Biochemist: A tyrosine on a strand, with the end of a helix close by, marks this site on the sulfur carrier protein ThiS from Formicincola oecophyllae. The binder is a nanobody, and both chains are numbered sequentially.

The target sequence is: MPQRAETAPEAGGGHFILNGERYALPLGKAPLSLAQVLEALSVEPYQVATAHNGQFIPQGARKARMVRAGDRVEVIAPMQGG

The starting nanobody is: QVQLQQSGGGLVQAGGSLRLSCAASGRTSSIRAMGWFRQAPGKEREFVGGIAFIGSLTTYADSVRGRFTISRDDAKATVYLQMNSLKPEDTAVYYCATNLRGFSLSAGSSYDIWGQGTQVTVSS

Folding the sequences together gives this model.
Amino acid sequence: MPQRAETAPEAGGGHFILNGERYALPLGKAPLSLAQVLEALSVEPYQVATAHNGQFIPQGARKARMVRAGDRVEVIAPMQGG
Amino acid sequence: QVQLQQSGGGLVQAGGSLRLSCAASGRTSSIRAMGWFRQAPGKEREFVGGIAFIGSLTTYADSVRGRFTISRDDAKATVYLQMNSLKPEDTAVYYCATNLRGFSLSAGSSYDIWGQGTQVTVSS
């Protein structure tokens, strides 16, 4: 059974970093996918590049990429369009 | 159109608690996020905390983290700021804001719609 008590405070137990800002993850809920994080922040998915823990994640892979406590997410709006 | 009505606030002793409310009316189904900001006399407005509705993602300024909590009542289109362990330096006019245009909850310039503010005064 997973132990939820006595984890390091906030560092590994309940937040991720998005563009340098600390976001709390809701307790007791399934983790959000990267796609859901973008939706939560009203980000147009095809207008940005995303990285998760230093790895580029293309748009089609975002639904399967889960964001967990301790993760780092970068969202970058490219200067050039099509 | 969306309009924000703020309530709560007032005078409280240091160490006390207050809950601020920010109720949205109008086209509330388009609201996806809200931020709380505050401005003390002679100072620039500063971010307090914000919530993105999908996933209930929250972020807070370091000065209030662990003392302030944002919650939401979906049925009432209302967001709350629970302020515990208040300090005199929390004295300010508090504003809620919505209609986020960017992807930073902490950037005041990203919000188009603002409440009119409510005074919080924390006495020592």

Structural biologist: Every structure and binding outcome here is computed, not measured. In the starting model, the nanobody's CDR2 runs along the target's R22, Y23 and A24 and reaches the helix at E39 and A40. CDR3 meets the target's E21, Y23, L41, V43 and V75.

Biochemist: Is R32T, in the nanobody's CDR1, an upgrade for binding?

Structural biologist: No, it's predicted to be a sideways move. The arginine only grazes the target's E39, A40 and S42. Threonine hydrogen-bonds to S42, and the binder's L100 picks up the target's L41, but these additions bring no clear benefit. The starting design remains the current lead.

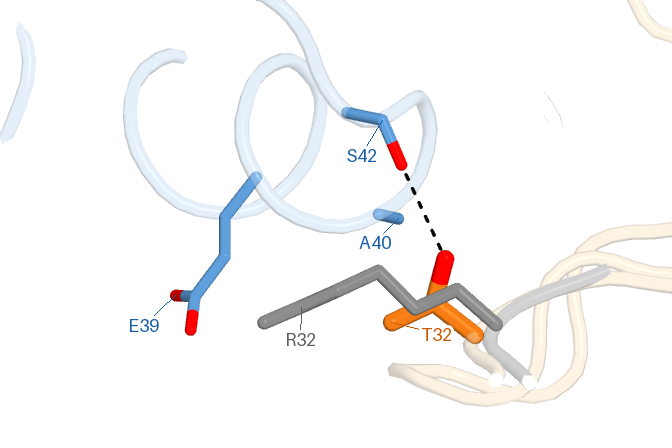
R32T beside target E39, A40 and S42, with the old side chain gray, the new one orange and the target's residues blue. These views use one predicted model apiece and draw its polar contacts as dashes; the description keeps to bonds found in a majority of the models.

Biochemist: Up, down or flat: how does L105F, in CDR3, affect binding?

Structural biologist: Down, in the prediction. Phenylalanine lies against the target's Y23 and L41 just as leucine does, and the binder's F103 also gains L41. The contacts don't explain the decline, though a rigid ring may fit less comfortably here.

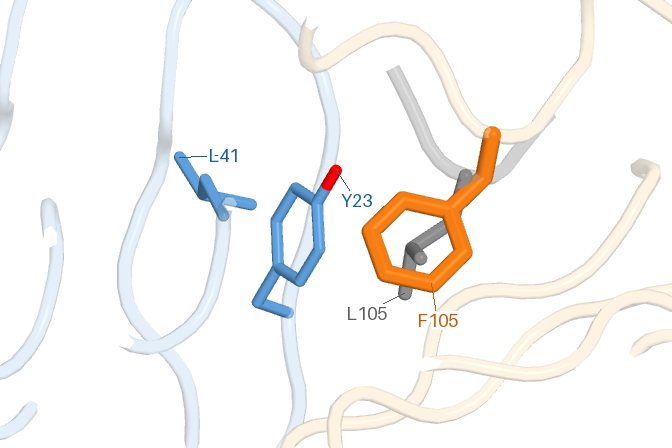
L105F with target Y23 and L41.

Biochemist: Does G55D+L57F+F103W favour binding or disfavour it?

Structural biologist: It's predicted to disfavour it strongly, and the mutant has no reliable placement on the target. In the current lead, G55 of CDR2 skims the target's P26 and L32, L57 rests on F16 and L32, and F103 covers V43 and V75. Every substitution adds bulk, and one puts a charge near nonpolar residues, but I can't assign the blame to any of them.

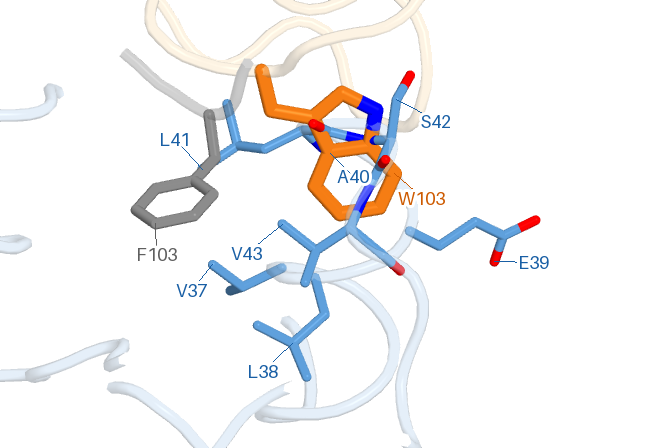
F103W, with the mutant overlaid on the lead's pose, near target residues V37 through V43.

Biochemist: Predict the direction in which L105Y shifts affinity.

Structural biologist: Downward; affinity likely drops a long way. Leucine's packing against the target's Y23 and L41 gives way to no trustworthy pose at all. With phenylalanine also faring poorly, I infer that rings suit this spot badly, and a hydroxyl that is costly to bury may add to the trouble.

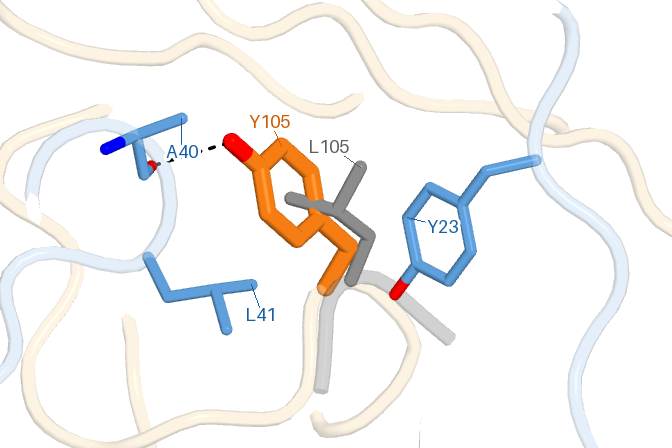
L105Y near target Y23, A40 and L41.

Biochemist: Suppose L57A+T59S+L105I were introduced. What would happen to binding?

Structural biologist: It would probably weaken greatly, and the model can't settle on a complex. Alanine removes most of the side chain that covers the target's F16 and L32. The binder's T59 hydrogen-bonds to the backbone of R22 and leans on Y23; serine keeps the hydroxyl but lacks the methyl. Isoleucine reshapes another contact with Y23. Lost packing is plausible, but this mutant doesn't separate the causes.

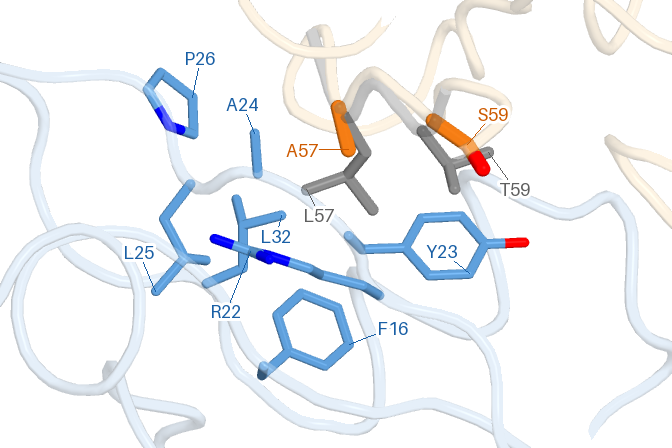
L57A and T59S, overlaid on the lead's pose, with target F16, R22, Y23 and L32.

Biochemist: If A52V+S104T+A107P were left off the panel, would we miss a better binder?

Structural biologist: No, predicted binding declines. In CDR2, valine reaches only the target's A40, as alanine does. In CDR3, position 104 trades a glancing touch on E21 for one on L41, and P107 brushes E21 where alanine has no lasting contact. Meanwhile the binder's F103 loses V75, and S106 loses its hydrogen bond to E21. The loop may be disturbed, though no single substitution stands out as responsible.

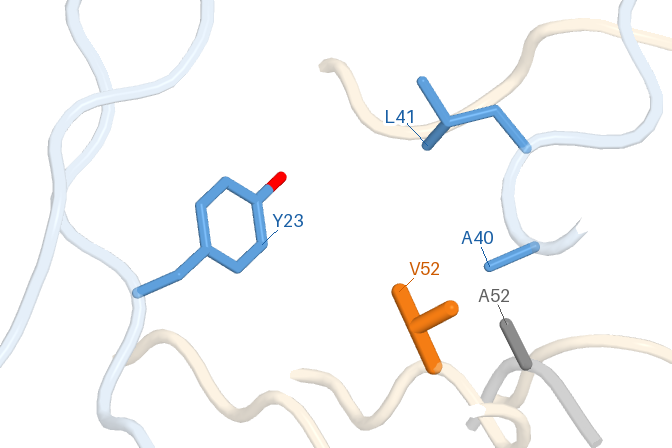
A52V with target Y23, A40 and L41.

Biochemist: Is S56F, in CDR2, an upgrade over the current lead?

Structural biologist: No, the prediction is about level. Serine lightly touches the target's A24, P26 and K29, while phenylalanine lies against K29. The pose shifts and the binder's F103 gains L41, to no net advantage. A ring on a flexible loop lysine may simply be worth little.

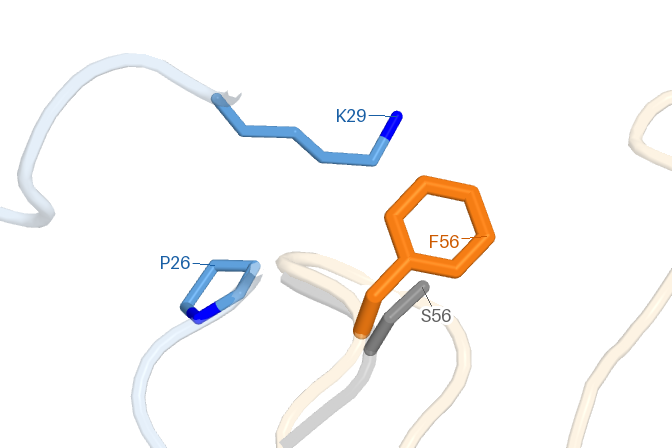
S56F beside target P26 and K29.

Biochemist: Up, down or flat for A52L?

Structural biologist: Up, by the prediction, and it becomes the current lead. Alanine meets only the target's A40, whereas leucine spans Y23, A40 and L41. It seems to fill a nonpolar hollow between strand and helix, which apparently outweighs the binder's L105 losing contact with L41.

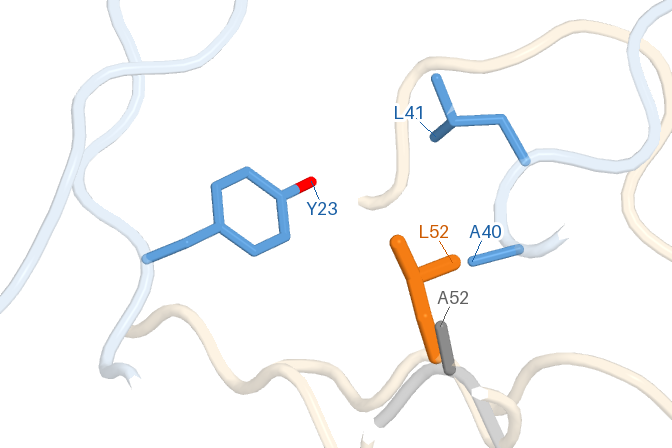
A52L among target Y23, A40 and L41.

Biochemist: Does G102R, in CDR3, favour binding or disfavour it?

Structural biologist: Neither, the model suggests. Glycine just brushes the target's L41, and arginine finds no consistent partner. It probably points into solvent, where its charge matters little. The lead stands.

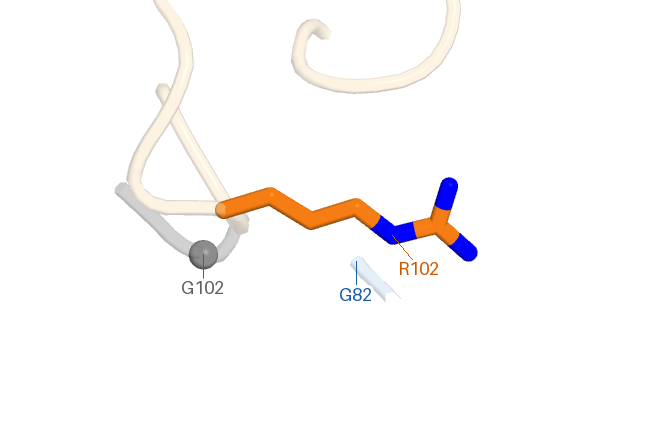
G102R with target G82.

Biochemist: Which way does S106P shift affinity?

Structural biologist: Neither direction; affinity is likely unchanged. Serine hydrogen-bonds to the target's E21, and proline, which can't donate a hydrogen bond, rests against it instead. So that bond looks replaceable in this design, and the lead keeps its serine.

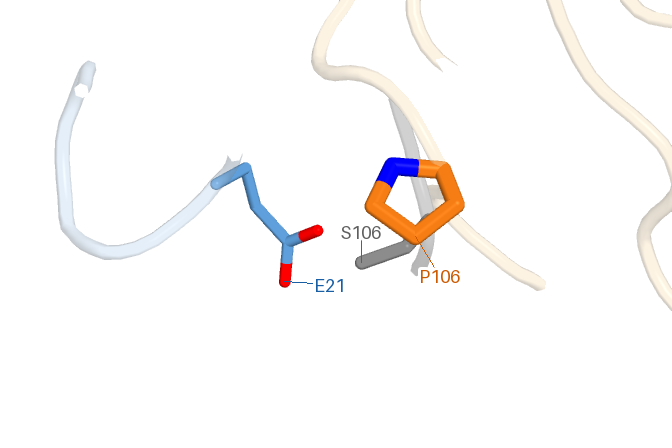
S106P beside target E21.

Biochemist: Suppose L105I went in on its own. What would happen?

Structural biologist: Probably little change in binding. Isoleucine sits on the target's Y23 as leucine does. The binder's R32 gains a hydrogen bond to the backbone of E39, and F103 gains V48, without displacing the lead. Either aliphatic side chain seems acceptable. That turns suspicion toward L57A and T59S in the earlier triple mutant, although it lacked L52.

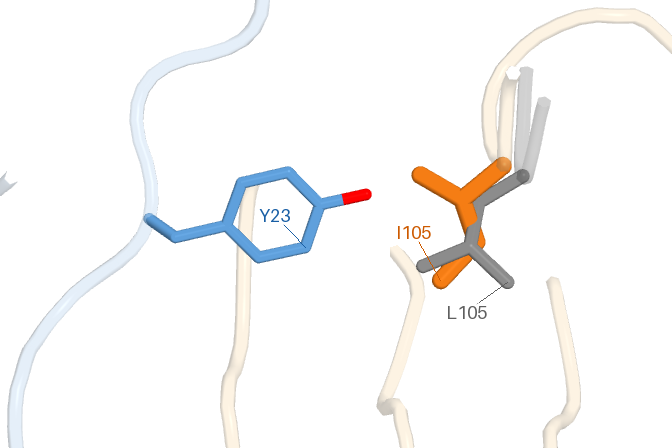
L105I with target Y23.

Biochemist: If A33I, in CDR1, were left off the panel, would we miss a better binder?

Structural biologist: Yes, it's predicted to bind better, and it is now the current lead, together with A52L. Alanine makes no lasting contact, while isoleucine reaches the target's L41. The binder's L105 slips off Y23, but extra nonpolar cover on the end of the helix appears to be worth more.

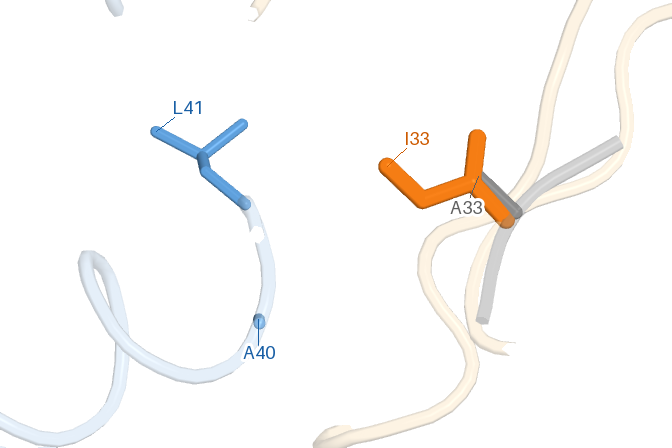
A33I with target A40 and L41.

Biochemist: Is L52F an upgrade?

Structural biologist: No, it's a large predicted downgrade. Phenylalanine touches the same target residues as leucine, Y23, A40 and L41, but the binder's I33 loses L41. I infer that the ring overfills the hollow and crowds out its neighbour. Having the same partners doesn't guarantee the same fit.

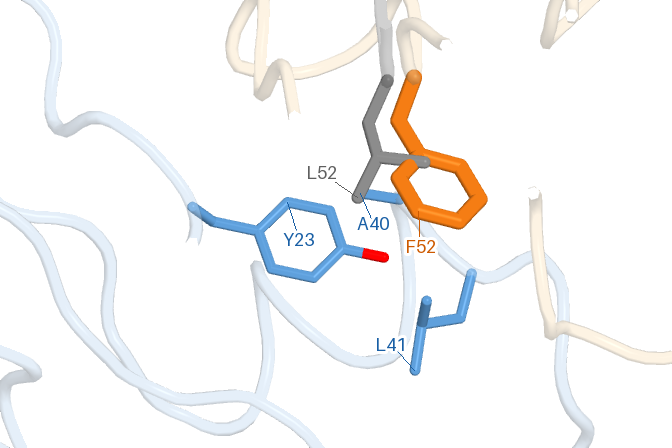
L52F among target Y23, A40 and L41.

Biochemist: Up, down or flat for I31V+F103L+S104L?

Structural biologist: Up, in the model, and all three substitutions join the current lead. Position 31, in CDR1, has no persistent contact either way. F103 by now covers the target's L41, V43, V75 and A77, and leucine keeps only V75. At 104, serine has no regular partner, whereas leucine lies against N19 and E21.

The binder's L105 also regains Y23, and both L105 and S106 form backbone hydrogen bonds with E21. CDR3 seems to settle better along the target's strand, though the credit belongs to the set.

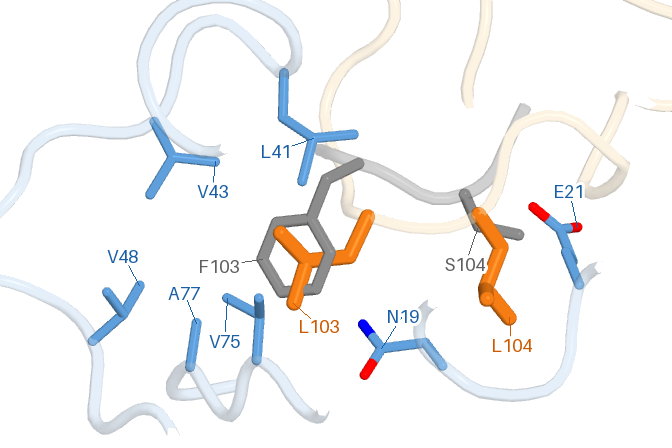
F103L and S104L with target N19, E21, L41, V43, V75 and A77.

Biochemist: Does L104Y favour binding or disfavour it?

Structural biologist: Neither, going by the prediction. Tyrosine rests on the target's N19 and E21 just as leucine does, so this position seems to have room for a ring but gains nothing from it. Leucine stays.

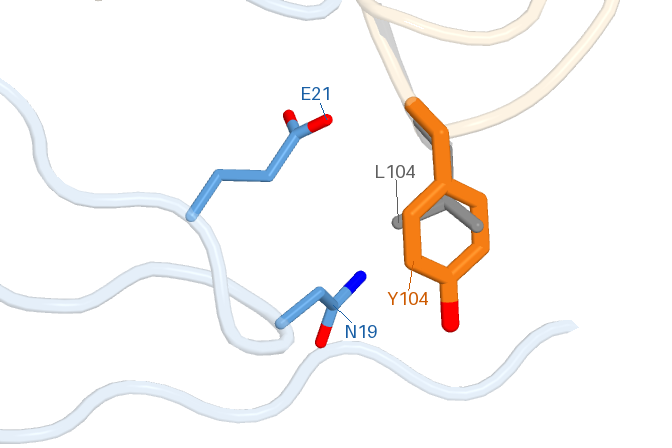
L104Y with target N19 and E21.

Biochemist: Predict the direction for L52Y.

Structural biologist: Downward; affinity likely falls sharply. Leucine nestles among the target's Y23, A40 and L41, but the tyrosine mutant yields no dependable pose. Along with phenylalanine, that suggests the hollow is too tight for an aromatic ring.

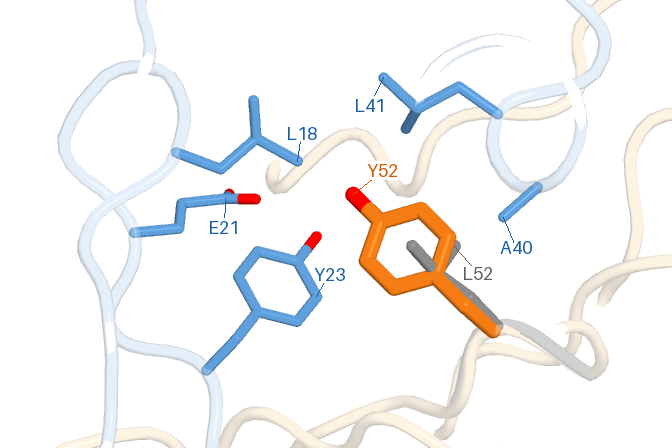
L52Y, overlaid on the lead's pose, with target Y23, A40 and L41.

Biochemist: Suppose L104E were introduced. What then?

Structural biologist: Binding would probably weaken. Glutamate gives up leucine's hold on the target's N19 and E21. The backbone hydrogen bonds from the binder's L105 and S106 to E21 go too, as does L105's contact with Y23, and L103 gaining V43 doesn't compensate. Repulsion from E21 is a reasonable inference, since uncharged leucine and tyrosine both work. It also suggests that position 104 helps hold this stretch of CDR3 in place.

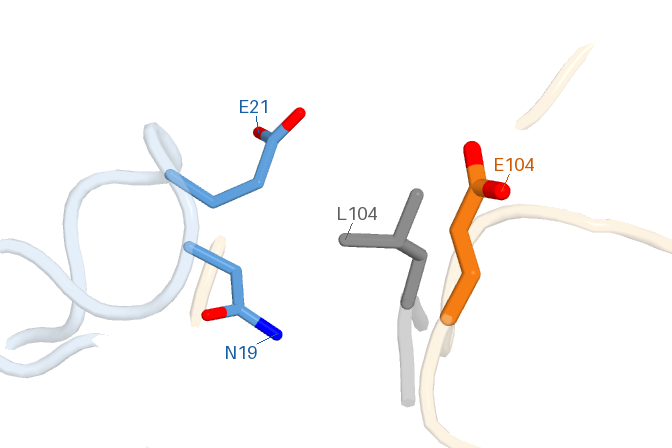
L104E near target N19 and E21.

Biochemist: If T59P were left off the panel, would we miss a better binder?

Structural biologist: No, predicted binding declines steeply, with no credible pose. Threonine hydrogen-bonds to the backbone of the target's R22 and leans on Y23. Proline has neither a hydroxyl nor a backbone NH, and it could distort the chain beside the binder's T58, which pairs backbone to backbone with the target's A24.

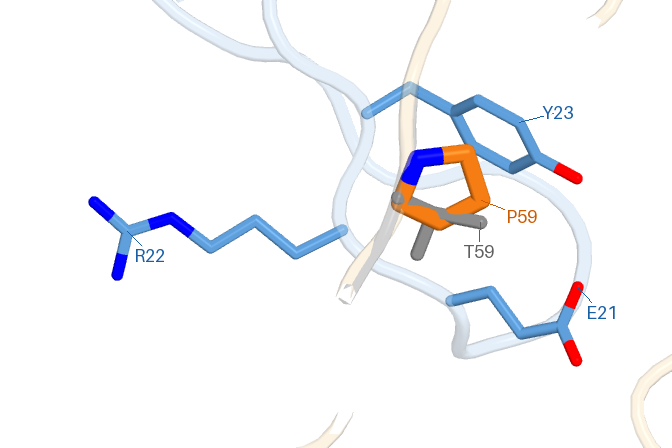
T59P, overlaid on the lead's pose, with target E21, R22 and Y23.

Biochemist: Which design comes out best overall?

Structural biologist: The one carrying I31V+A33I+A52L+F103L+S104L. It is predicted to bind far better than the start, with a confidently modelled interface in which the binder's R32 also forms a salt bridge with the target's E39.

Its sequence is: QVQLQQSGGGLVQAGGSLRLSCAASGRTSSVRIMGWFRQAPGKEREFVGGILFIGSLTTYADSVRGRFTISRDDAKATVYLQMNSLKPEDTAVYYCATNLRGLLLSAGSSYDIWGQGTQVTVSS

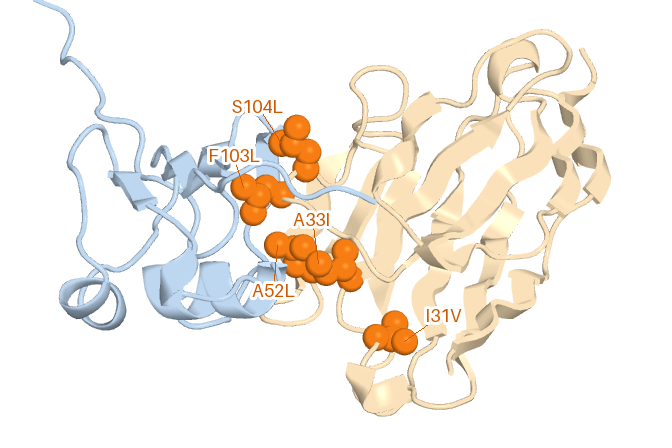
The whole final complex, with the target pale blue, the binder pale orange and the side chains that differ from the start as orange spheres.

Biochemist: So what does this target want from a binder?

Structural biologist: The predictions favour aliphatic side chains of the right size around the target's Y23, A40 and L41: leucine at binder position 52, isoleucine at 33, and leucine or isoleucine at 105. They also favour a large uncharged residue, leucine or tyrosine, at 104 against N19 and E21, with the backbone of 105 and 106 bonded to E21.

Along the target's strand, they support keeping T59 and the neighbouring backbone pairing of T58 with A24. I54 on the helix, L57 on F16 and L32, and L103 on V75 complete the modelled packing, though their individual worth isn't isolated. The substitutions at 32, 56, 102 and 106 make little difference on their own. What the predictions advise against is an aromatic ring at 52 or 105, a negative charge at 104, and proline at 59.